How edits to an antibody changed its predicted binding to a bacterial sulfur carrier protein

The target is the molybdopterin synthase sulfur carrier subunit from Bacteria.

Target sequence: MPNKLKIQYFALLREQRGLDEETVETKAATAEQLYEELVQKHGFGLPTSSLKVAVNDDFADWNAPLNDGDNVVFIPPVAGG

Starting antibody Fv, numbered sequentially along each chain: VH: QVQLVQSGAEVKKPGSSVKVSCKASGGLSSYDRISWVRQAPGQGLEWMGWILPDFGLPNYAQKFQGRVIITADESSNTAYMELNSLKSEDTAVYYCAKRPGSIRTAERPSRDTIEIIWGQGTMVTVSS VL: DIVLTQTPLSLPVSLGDQASISCRSSQSLLDFSGRTYLHWYLQKPGQSPKLLIYKVSNRASGVPDRFSGSGSGTDFTLKISRVEAEDLGVYFCSQDRFFSSATFGAGTKLELK

The predicted pose of the binder on its target:
């Protein structure tokens, strides 16, 4: 069953996506799966090893589960920025 | 137990710069969010920006973009805020604030609890 | 930017009074999951601000139960059931609904008549 997520893009990813934020429906179960889906759709160049991800105000491991209604933020590093 | 200790008061002339330090006695974690907030005399709180120390990438309020530089040195557990091209309107108490990070895992879901630790404030006076 | 409007800006009270402070947001602070990103701080004279209430109604550690927060969407209220001398100071509402920025209300000064 797909989740409805709000995604906030930060720094370089915001520039590459062209949006500050968006709502997506996805069957991705983890933050990593979500990011890989977004890379495929939008051509982001940064791997997960060079990013941090936050879910509902907390940083998360890339394998952390996503729930319907979660807010997801991708945070690129300065050196990658 | 955990404290943020800021550098001492400064008196500056217009056009100069100030750099305020904020040392976390309990350390800086890669997931801690450090924010800078100022308060002009008799006025409210104004957010200036924040940094994640691990990334070193700051995010600035639009009003301060181009004049503020926020940095962190994890080896000394110290964050810095530098404000350039000072004006008399920049006279204020400058606060650092730390939101200790937690990490969400497959085995530990997010908690909704919030904790904020504030520094004691640094008075910066800009006068000719 | 999200604007927070506090009323009143000054609230004179006698000790033991009930006090009520309003905060209105220019945009909803509610996310899809039902979380509302509205917080309250107290700044006592000569001190740094301290978190009082987070996410509308949750008391921070050590905050007495005479403090309560309520509201939804754009309209929020902080209540103090019986004002004590240690409650005097300036109350700020704050929002951080979007990760990249935060804003504060102008503050409400709770002071003795």
């Amino acid at each position: 069953m797909p989740n409805k997520l709000k995604i906030q893009y930060f720094a370089l990813l915001r520039e590459q996506r062209g949006l500050d934020e968006e709502t997506v429906e996805t069957k991705a179960a983890t933050a990593e799966q979500l990011y890989e889906e977004l890379v495929q759709k939008h051509g982001f160049g940064l791997p997960t090893s060079s990013l941090k991800v936050a879910v509902n105000d907390d940083f998360a491991d890339w394998n952390a589960p996503l729930n319907d209604g979660d807010n997801v933020v991708f945070i690129p590093p300065v050196a990658g920025g | 137990q955990v404290q943020l200790v800021q550098s001492g008061a400064e008196v500056k002339k217009p056009g100069s710069s100030v750099k305020v330090s904020c040392k976390a006695s309990g350390g800086l974690s890669s997931y801690d969010r450090i924010s800078w907030v100022r308060q002009a005399p008799g006025q409210g709180l104004e957010w200036m920006g924040w940094i994640l120390p691990d990334f070193g990438l700051p995010n600035y309020a639009q009003k301060f973009q181009g004049r503020v530089i926020i940095t962190a040195d994890e080896s000394s557990n110290t964050a810095y805020m530098e404000l350039n091209s000072l004006k008399s309107e920049d006279t204020a108490v400058y606060y650092c604030a730390k939101r200790p990070g937690s990490i969400r895992t497959a085995e530990r879901p997010s908690r909704d609890t919030i904790e904020i630790i504030w520094g004691q404030g640094t008075m910066v006076t800009v006068s000719s | 930017d999200i604007v927070l409007t506090q009323t009143p800006l000054s609230l004179p009270v006698s000790l033991g009074d009930q006090a009520s402070i309003s905060c209105r947001s220019s945009q909803s602070l509610l996310d899809f999951s039902g979380r509302t990103y509205l917080h309250w701080y107290l700044q006592k004279p000569g001190q740094s601000p301290k978190l009082l209430i987070y996410k509308v109604s949750n008391r921070a550690s050590g905050v007495p139960d005479r403090f309560s927060g309520s509201g939804s969407g754009t309209d929020f209220t902080l209540k103090i059931s019986r004002v004590e001398a240690e409650d005097l100071g300036v109350y700020f509402c704050s929002q951080d609904r979007f990760f990249s920025s935060a804003t504060f209300g102008a503050g409400t000064k709770l002071e003795l008549k």

Structures and outcomes alike are computed, so every change in binding described here is a forecast rather than a measurement.

1. The first mutant carried two VH swaps, Y31F in CDR-H1 and R104K in CDR-H3. In the starting design, Y31 lay against the target's K52 and F59. R104 reached further: it packed on V55, A60 and A64, paired backbone to backbone with F59 and D61, hydrogen-bonded to the backbone of P65 and formed a salt bridge with D70. On this prediction, the two swaps together made binding no different, so the starting design remained the incumbent. F31 kept both of its neighbors. K104 held the backbone pairing and A60 but lost the salt bridge and the bond to P65. The preserved backbone pairing may have cushioned that loss.

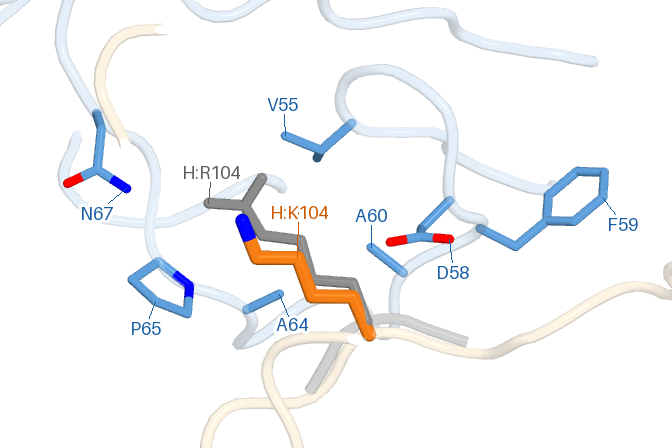
Close-up of VH R104K, with the old side chain in gray, the new one in orange and the target's V55, D58, F59, A60, A64, P65 and N67 in blue. Only one of the repeated predictions is pictured each time, with dashes for its possible hydrogen bonds; the text follows the consensus of the predictions, so the two can differ.

2. The next mutant paired VH G56A in CDR-H2 with VH R99E in CDR-H3. G56 only grazed the target's V78, while R99 packed on D57 and formed a salt bridge with it. Were the binder to take on both swaps, the predicted result would be a loss of binding, and the incumbent stayed. Neither new residue could be placed reliably in the model, so there are no new contacts to read. Charge offers a likely reason: E99 would put a negative group where a positive one had faced the acidic D57. The part played by G56A is unknown.

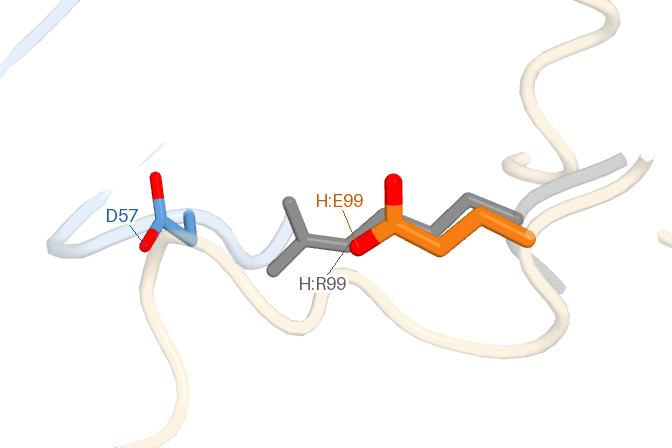
Close-up of VH R99E, laid onto the earlier design's pose, with the target's D57.

3. Two VL swaps came next, R35D in CDR-L1 and S100K in CDR-L3. R35 packed on the target's N56, and S100 on F10. Within the binding region, this pair was predicted to have a neutral influence on binding, and the incumbent did not change. D35 made no lasting contact. K100 stayed on F10 and added Q8. Elsewhere, VH R104 lost its bond to the P65 backbone and its salt bridge with D70, though it picked up D58. Gains and losses may simply have offset each other.

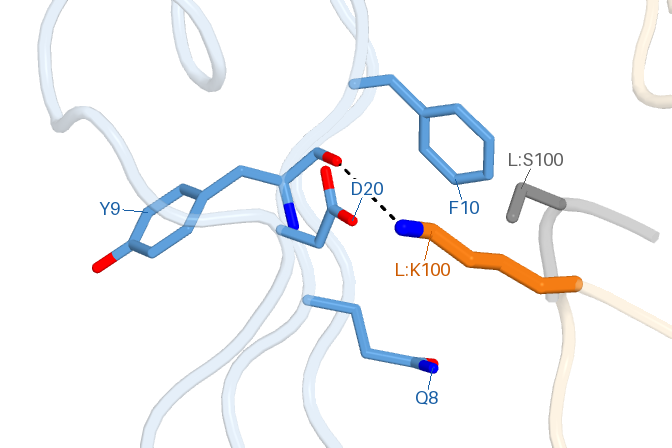
Close-up of VL S100K with the target's Q8, Y9, F10 and D20.

4. This mutant combined VH F55L in CDR-H2 with VL Y37K in CDR-L1. F55 packed on the target's K52, I75 and P77, and Y37 on D57. In our computational screen, the pair was predicted to leave binding unchanged, so the incumbent was kept. L55 held K52 and I75 but let go of P77, as might be expected of a smaller side chain. K37 exchanged the tyrosine's packing for a salt bridge with D57. That new charge pairing may have made up for the lost nonpolar contact.

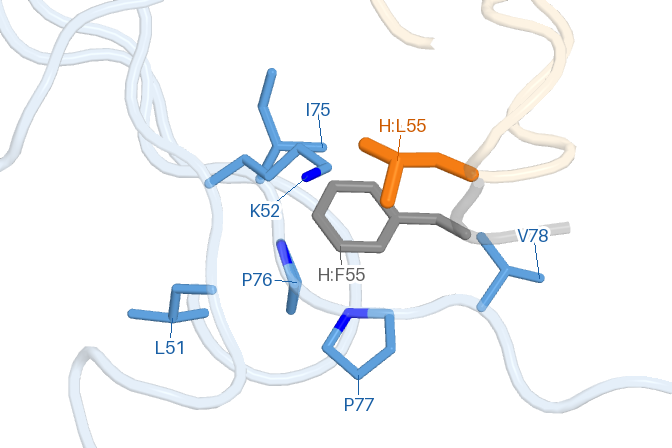
Close-up of VH F55L with the target's L51, K52, I75, P76, P77 and V78.

5. Both swaps here were in VH: Y31F, seen once before, and F55M. As before, Y31 sat against the target's K52 and F59, and F55 against K52, I75 and P77. The prediction was that the pair makes binding stronger, and this mutant became the incumbent, carrying F31 and M55 forward. F31 kept its predecessor's contacts, and M55 kept K52 and I75 but not P77. VL F98 gained packing on F59, while VH W50 lost F10. These contacts do not clearly explain the gain, nor can it be assigned to one swap.

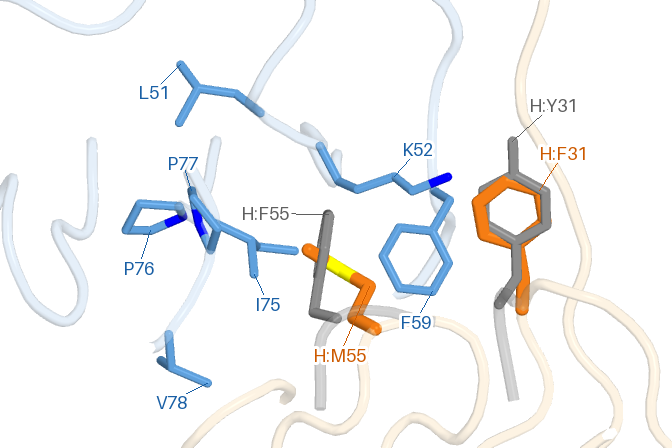
Close-up of VH F55M and Y31F with the target's L51, K52, F59, I75, P76, P77 and V78.

6. The next pair was VH A106P in CDR-H3 and VL R97K in CDR-L3. A106 lay at the margin, grazing the target's D61, N63, A64 and P65, and R97 just brushed N71. Following these swaps, the binder was predicted to bind the target far more tightly, and it became the new incumbent with P106 and K97 in place. P106 now packed on N63, A64 and P65, probably because proline offers more nonpolar surface than alanine. K97 still only skimmed the target, near D57 and N71. VL F99 gained a backbone hydrogen bond to Q8 and packing on A54 and D57. The two swaps were never separated.

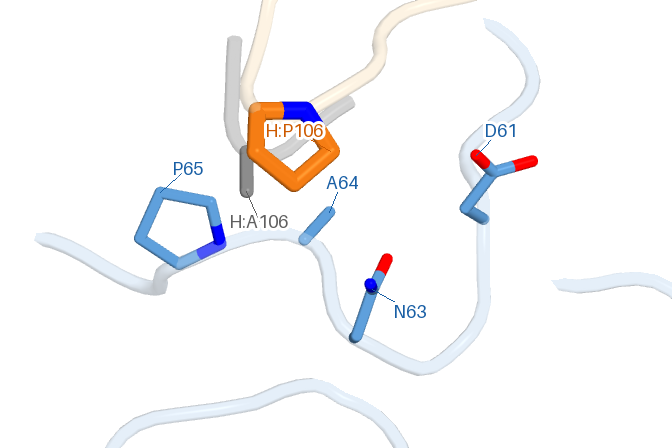
Close-up of VH A106P with the target's D61, N63, A64 and P65.

7. This mutant joined VH F31N to VL K97R, which restored the starting residue at that position. F31 packed on the target's K52 and F59; K97 made only slight contact with D57 and N71. On this prediction, the pair made binding much weaker, and the incumbent stood. N31 formed a hydrogen bond to K52 and still touched F59, and R97 bonded to the backbone of G69. Against that, VH S102 lost its backbone pairing with F59, and VL D31 its hydrogen bond to N71. Asparagine's smaller, polar side chain may cover F59 less well than an aromatic ring, although K97R could have contributed.

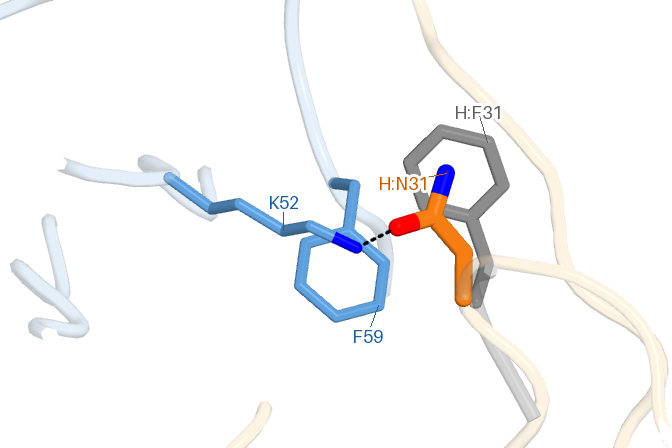
Close-up of VH F31N with the target's K52 and F59.

8. Next came VH M55L with VL R35K. In the incumbent, M55 packed on the target's K52, I75, P76 and P77 and paired backbone to backbone with V78, while R35 packed on N56. Were the binder to take on both swaps, the predicted result would be a loss of binding; neither was kept. L55 retained only K52 and I75, and K35 merely skimmed N56. The salt bridge between VH D54 and K52 also disappeared. Leucine's shorter reach may explain the lost proline contacts.

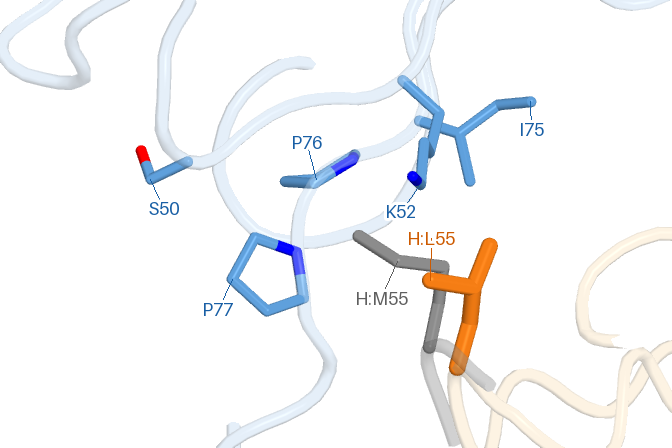
Close-up of VH M55L with the target's S50, K52, I75, P76 and P77.

9. Two VL swaps followed, Y37K and F99I. Y37 packed on the target's D57. F99 was far more deeply engaged, packing on F10, A54, D57, F59, V73 and I75 and making a backbone hydrogen bond to Q8. Within the binding region, this pair was predicted to disfavor binding strongly, and the incumbent remained. Neither new side chain had a trustworthy position in the model. Isoleucine is smaller and lacks an aromatic ring, so it may fill F99's place poorly. Y37K had been neutral alongside F55L, but in a different background, so its share here is uncertain.

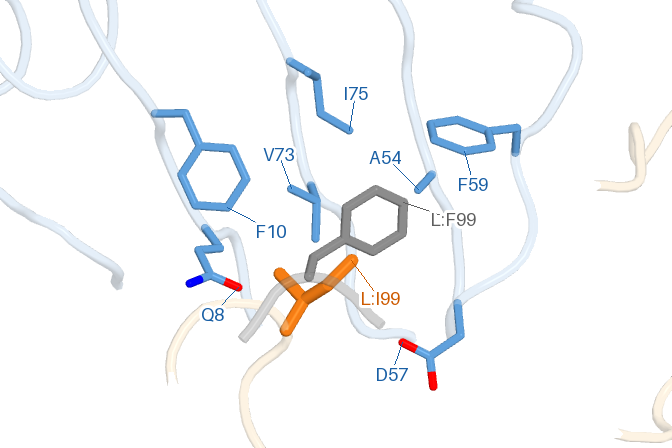
Close-up of VL F99I with the target's Q8, F10, A54, D57, F59, V73 and I75.

10. VH M55L returned, this time with VL S101T. M55 still spanned the target's K52, I75, P76 and P77 and paired with the V78 backbone; S101 had no steady contact. In our computational screen, the pair was predicted to weaken binding, and it was set aside. L55 again kept only K52 and I75, while T101 touched nothing consistently. VH F31 lost K52, though VH R111 gained a backbone hydrogen bond to D58. The smaller leucine's reduced contact is the likeliest reason.

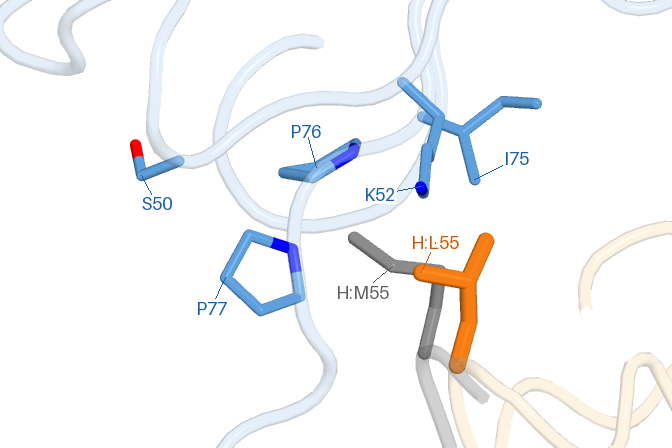
Close-up of VH M55L with the target's S50, K52, I75, P76 and P77.

11. Two VH positions received arginine, through L57R and P106R. L57 packed on the target's F10 and V78, and P106 on N63, A64 and P65. The prediction was that this pair makes binding weaker, so the incumbent held. R57 only brushed V78. R106 formed a hydrogen bond to the backbone of N63 in place of the proline's packing, and VH M55 lost P76. Charged side chains probably suit these largely nonpolar contacts less well, but the two effects cannot be told apart.

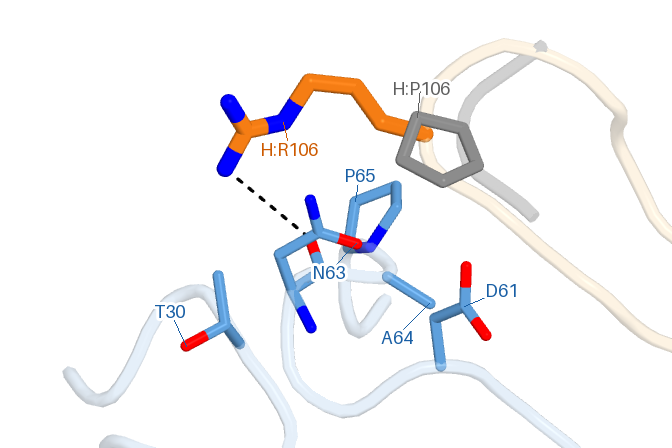
Close-up of VH P106R with the target's T30, D61, N63, A64 and P65.

12. This mutant paired VH S102V with VL Y37R. S102 hydrogen-bonded to the target's D58 and paired backbone to backbone with F59; Y37 packed on D57. Following these swaps, the binder was predicted to bind the target far less tightly, and the incumbent was retained. V102 kept the backbone pairing but only packed on D58, since valine's side chain cannot hydrogen-bond. R37 and VL K55 both formed salt bridges with D57, while VH R99 lost its own. Added charge pairing at D57 evidently did not rescue the prediction.

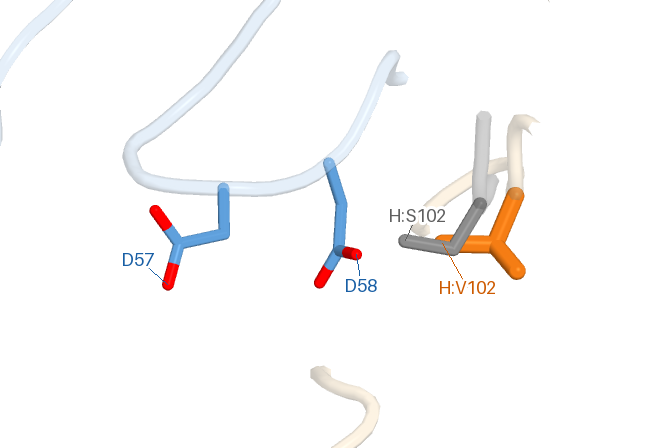
Close-up of VH S102V with the target's D57 and D58.

13. VL F99I was tried again, now beside VL S100G. F99 had the same broad set of contacts on the target as before, and S100 just brushed Q8. On this prediction, the pair made binding weaker, and the incumbent stayed. I99 could be placed this time, but it packed only on F10 and I75, losing the backbone bond to Q8 and the other neighbors. G100 made no steady contact. The loss of a large aromatic side chain is the probable cause.

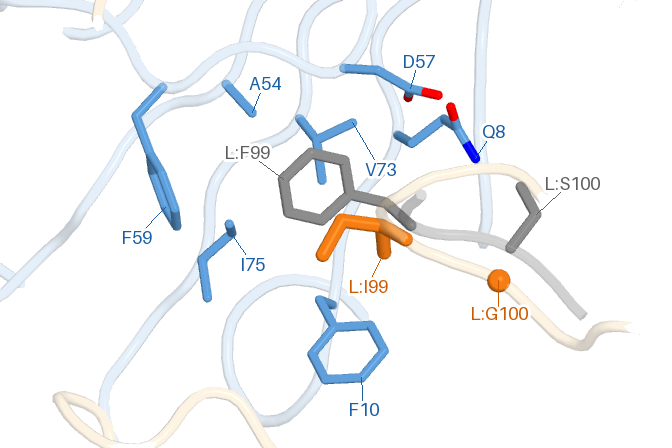
Close-up of VL F99I and S100G with the target's Q8, F10, A54, D57, F59, V73 and I75.

14. The next swaps were VH G56L and VL D31E. G56 skimmed the target's V78, and D31 hydrogen-bonded to N71. Were the binder to take on both, the predicted result would be a loss of binding, so neither was carried forward. L56 packed on G81, near the target's C-terminus. E31 only grazed K6 and N71, despite keeping the same charge. VL S33 gained a backbone pairing with G69. The lost bond to N71 may matter, but G56L could be equally responsible.

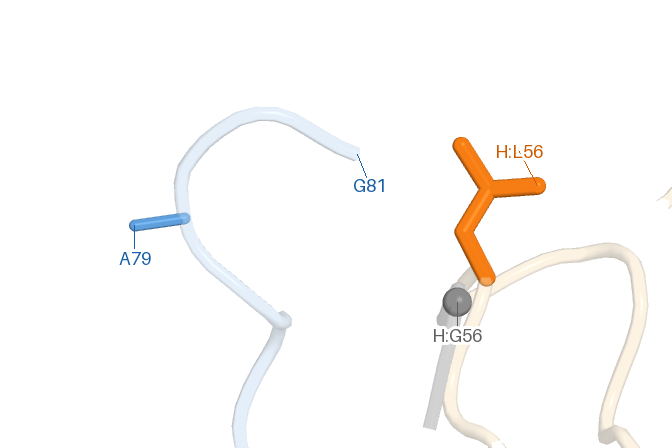
Close-up of VH G56L with the target's A79 and G81.

15. The last mutant combined VH S30D in CDR-H1 with VL S100R in CDR-L3. S30 made a backbone hydrogen bond to the target's K52, and S100 brushed Q8. Within the binding region, this pair was predicted to favor binding, and the mutant replaced the incumbent. D30 kept the same backbone bond. R100 packed on Q8, hydrogen-bonded to it and formed a salt bridge with E21, although it also sat near the like-charged K6. The attraction to E21 is a plausible source of the gain, but S30D was not tested apart from it.

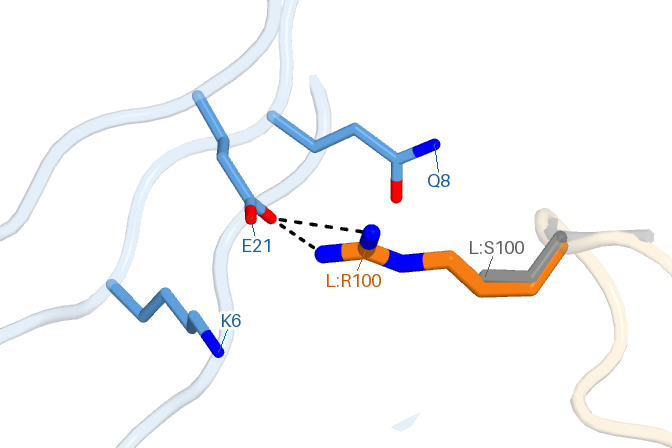
Close-up of VL S100R with the target's K6, Q8 and E21.

That last mutant was the best overall, with predicted binding far stronger than the starting design's. It carries S30D, Y31F, F55M and A106P in VH, and R97K and S100R in VL.

Final antibody Fv: VH: QVQLVQSGAEVKKPGSSVKVSCKASGGLSDFDRISWVRQAPGQGLEWMGWILPDMGLPNYAQKFQGRVIITADESSNTAYMELNSLKSEDTAVYYCAKRPGSIRTPERPSRDTIEIIWGQGTMVTVSS VL: DIVLTQTPLSLPVSLGDQASISCRSSQSLLDFSGRTYLHWYLQKPGQSPKLLIYKVSNRASGVPDRFSGSGSGTDFTLKISRVEAEDLGVYFCSQDKFFRSATFGAGTKLELK

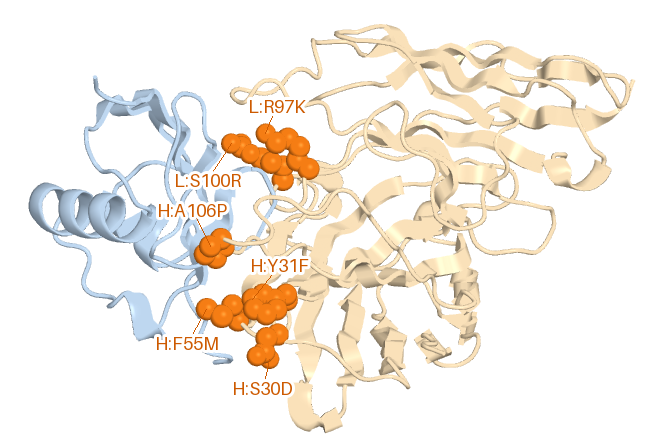
The whole final complex, with the target in pale blue, the binder in pale orange and the side chains that differ from the start as orange spheres.

For this target, the predictions favor a nonpolar core framed by well-matched charges. VL F99 is the clearest anchor: it wants a large aromatic side chain, and both mutants with isoleucine lost ground. At VH 55, methionine looks best, reaching I75, P76 and P77; leucine fell short of it twice. VH 31 appears to suit an aromatic residue against K52 and F59, and VH 57 and 106 appear to suit nonpolar ones, though each of those losing swaps had a partner.

Charge should answer charge. VH D54 faces K52, VH R99 faces D57, and VL R100 can reach E21. The predictions advise against an acidic residue at VH 99, while more positive charge around D57 brought no clear benefit. Small polar contacts also seem worth keeping, notably VH S102 with D58 and VL D31 with N71.

Some positions remain open. VH R104 tolerated lysine in a neutral pair, and the separate effects of VL 35, 37 and 97 and of VH 30 and 56 were never isolated.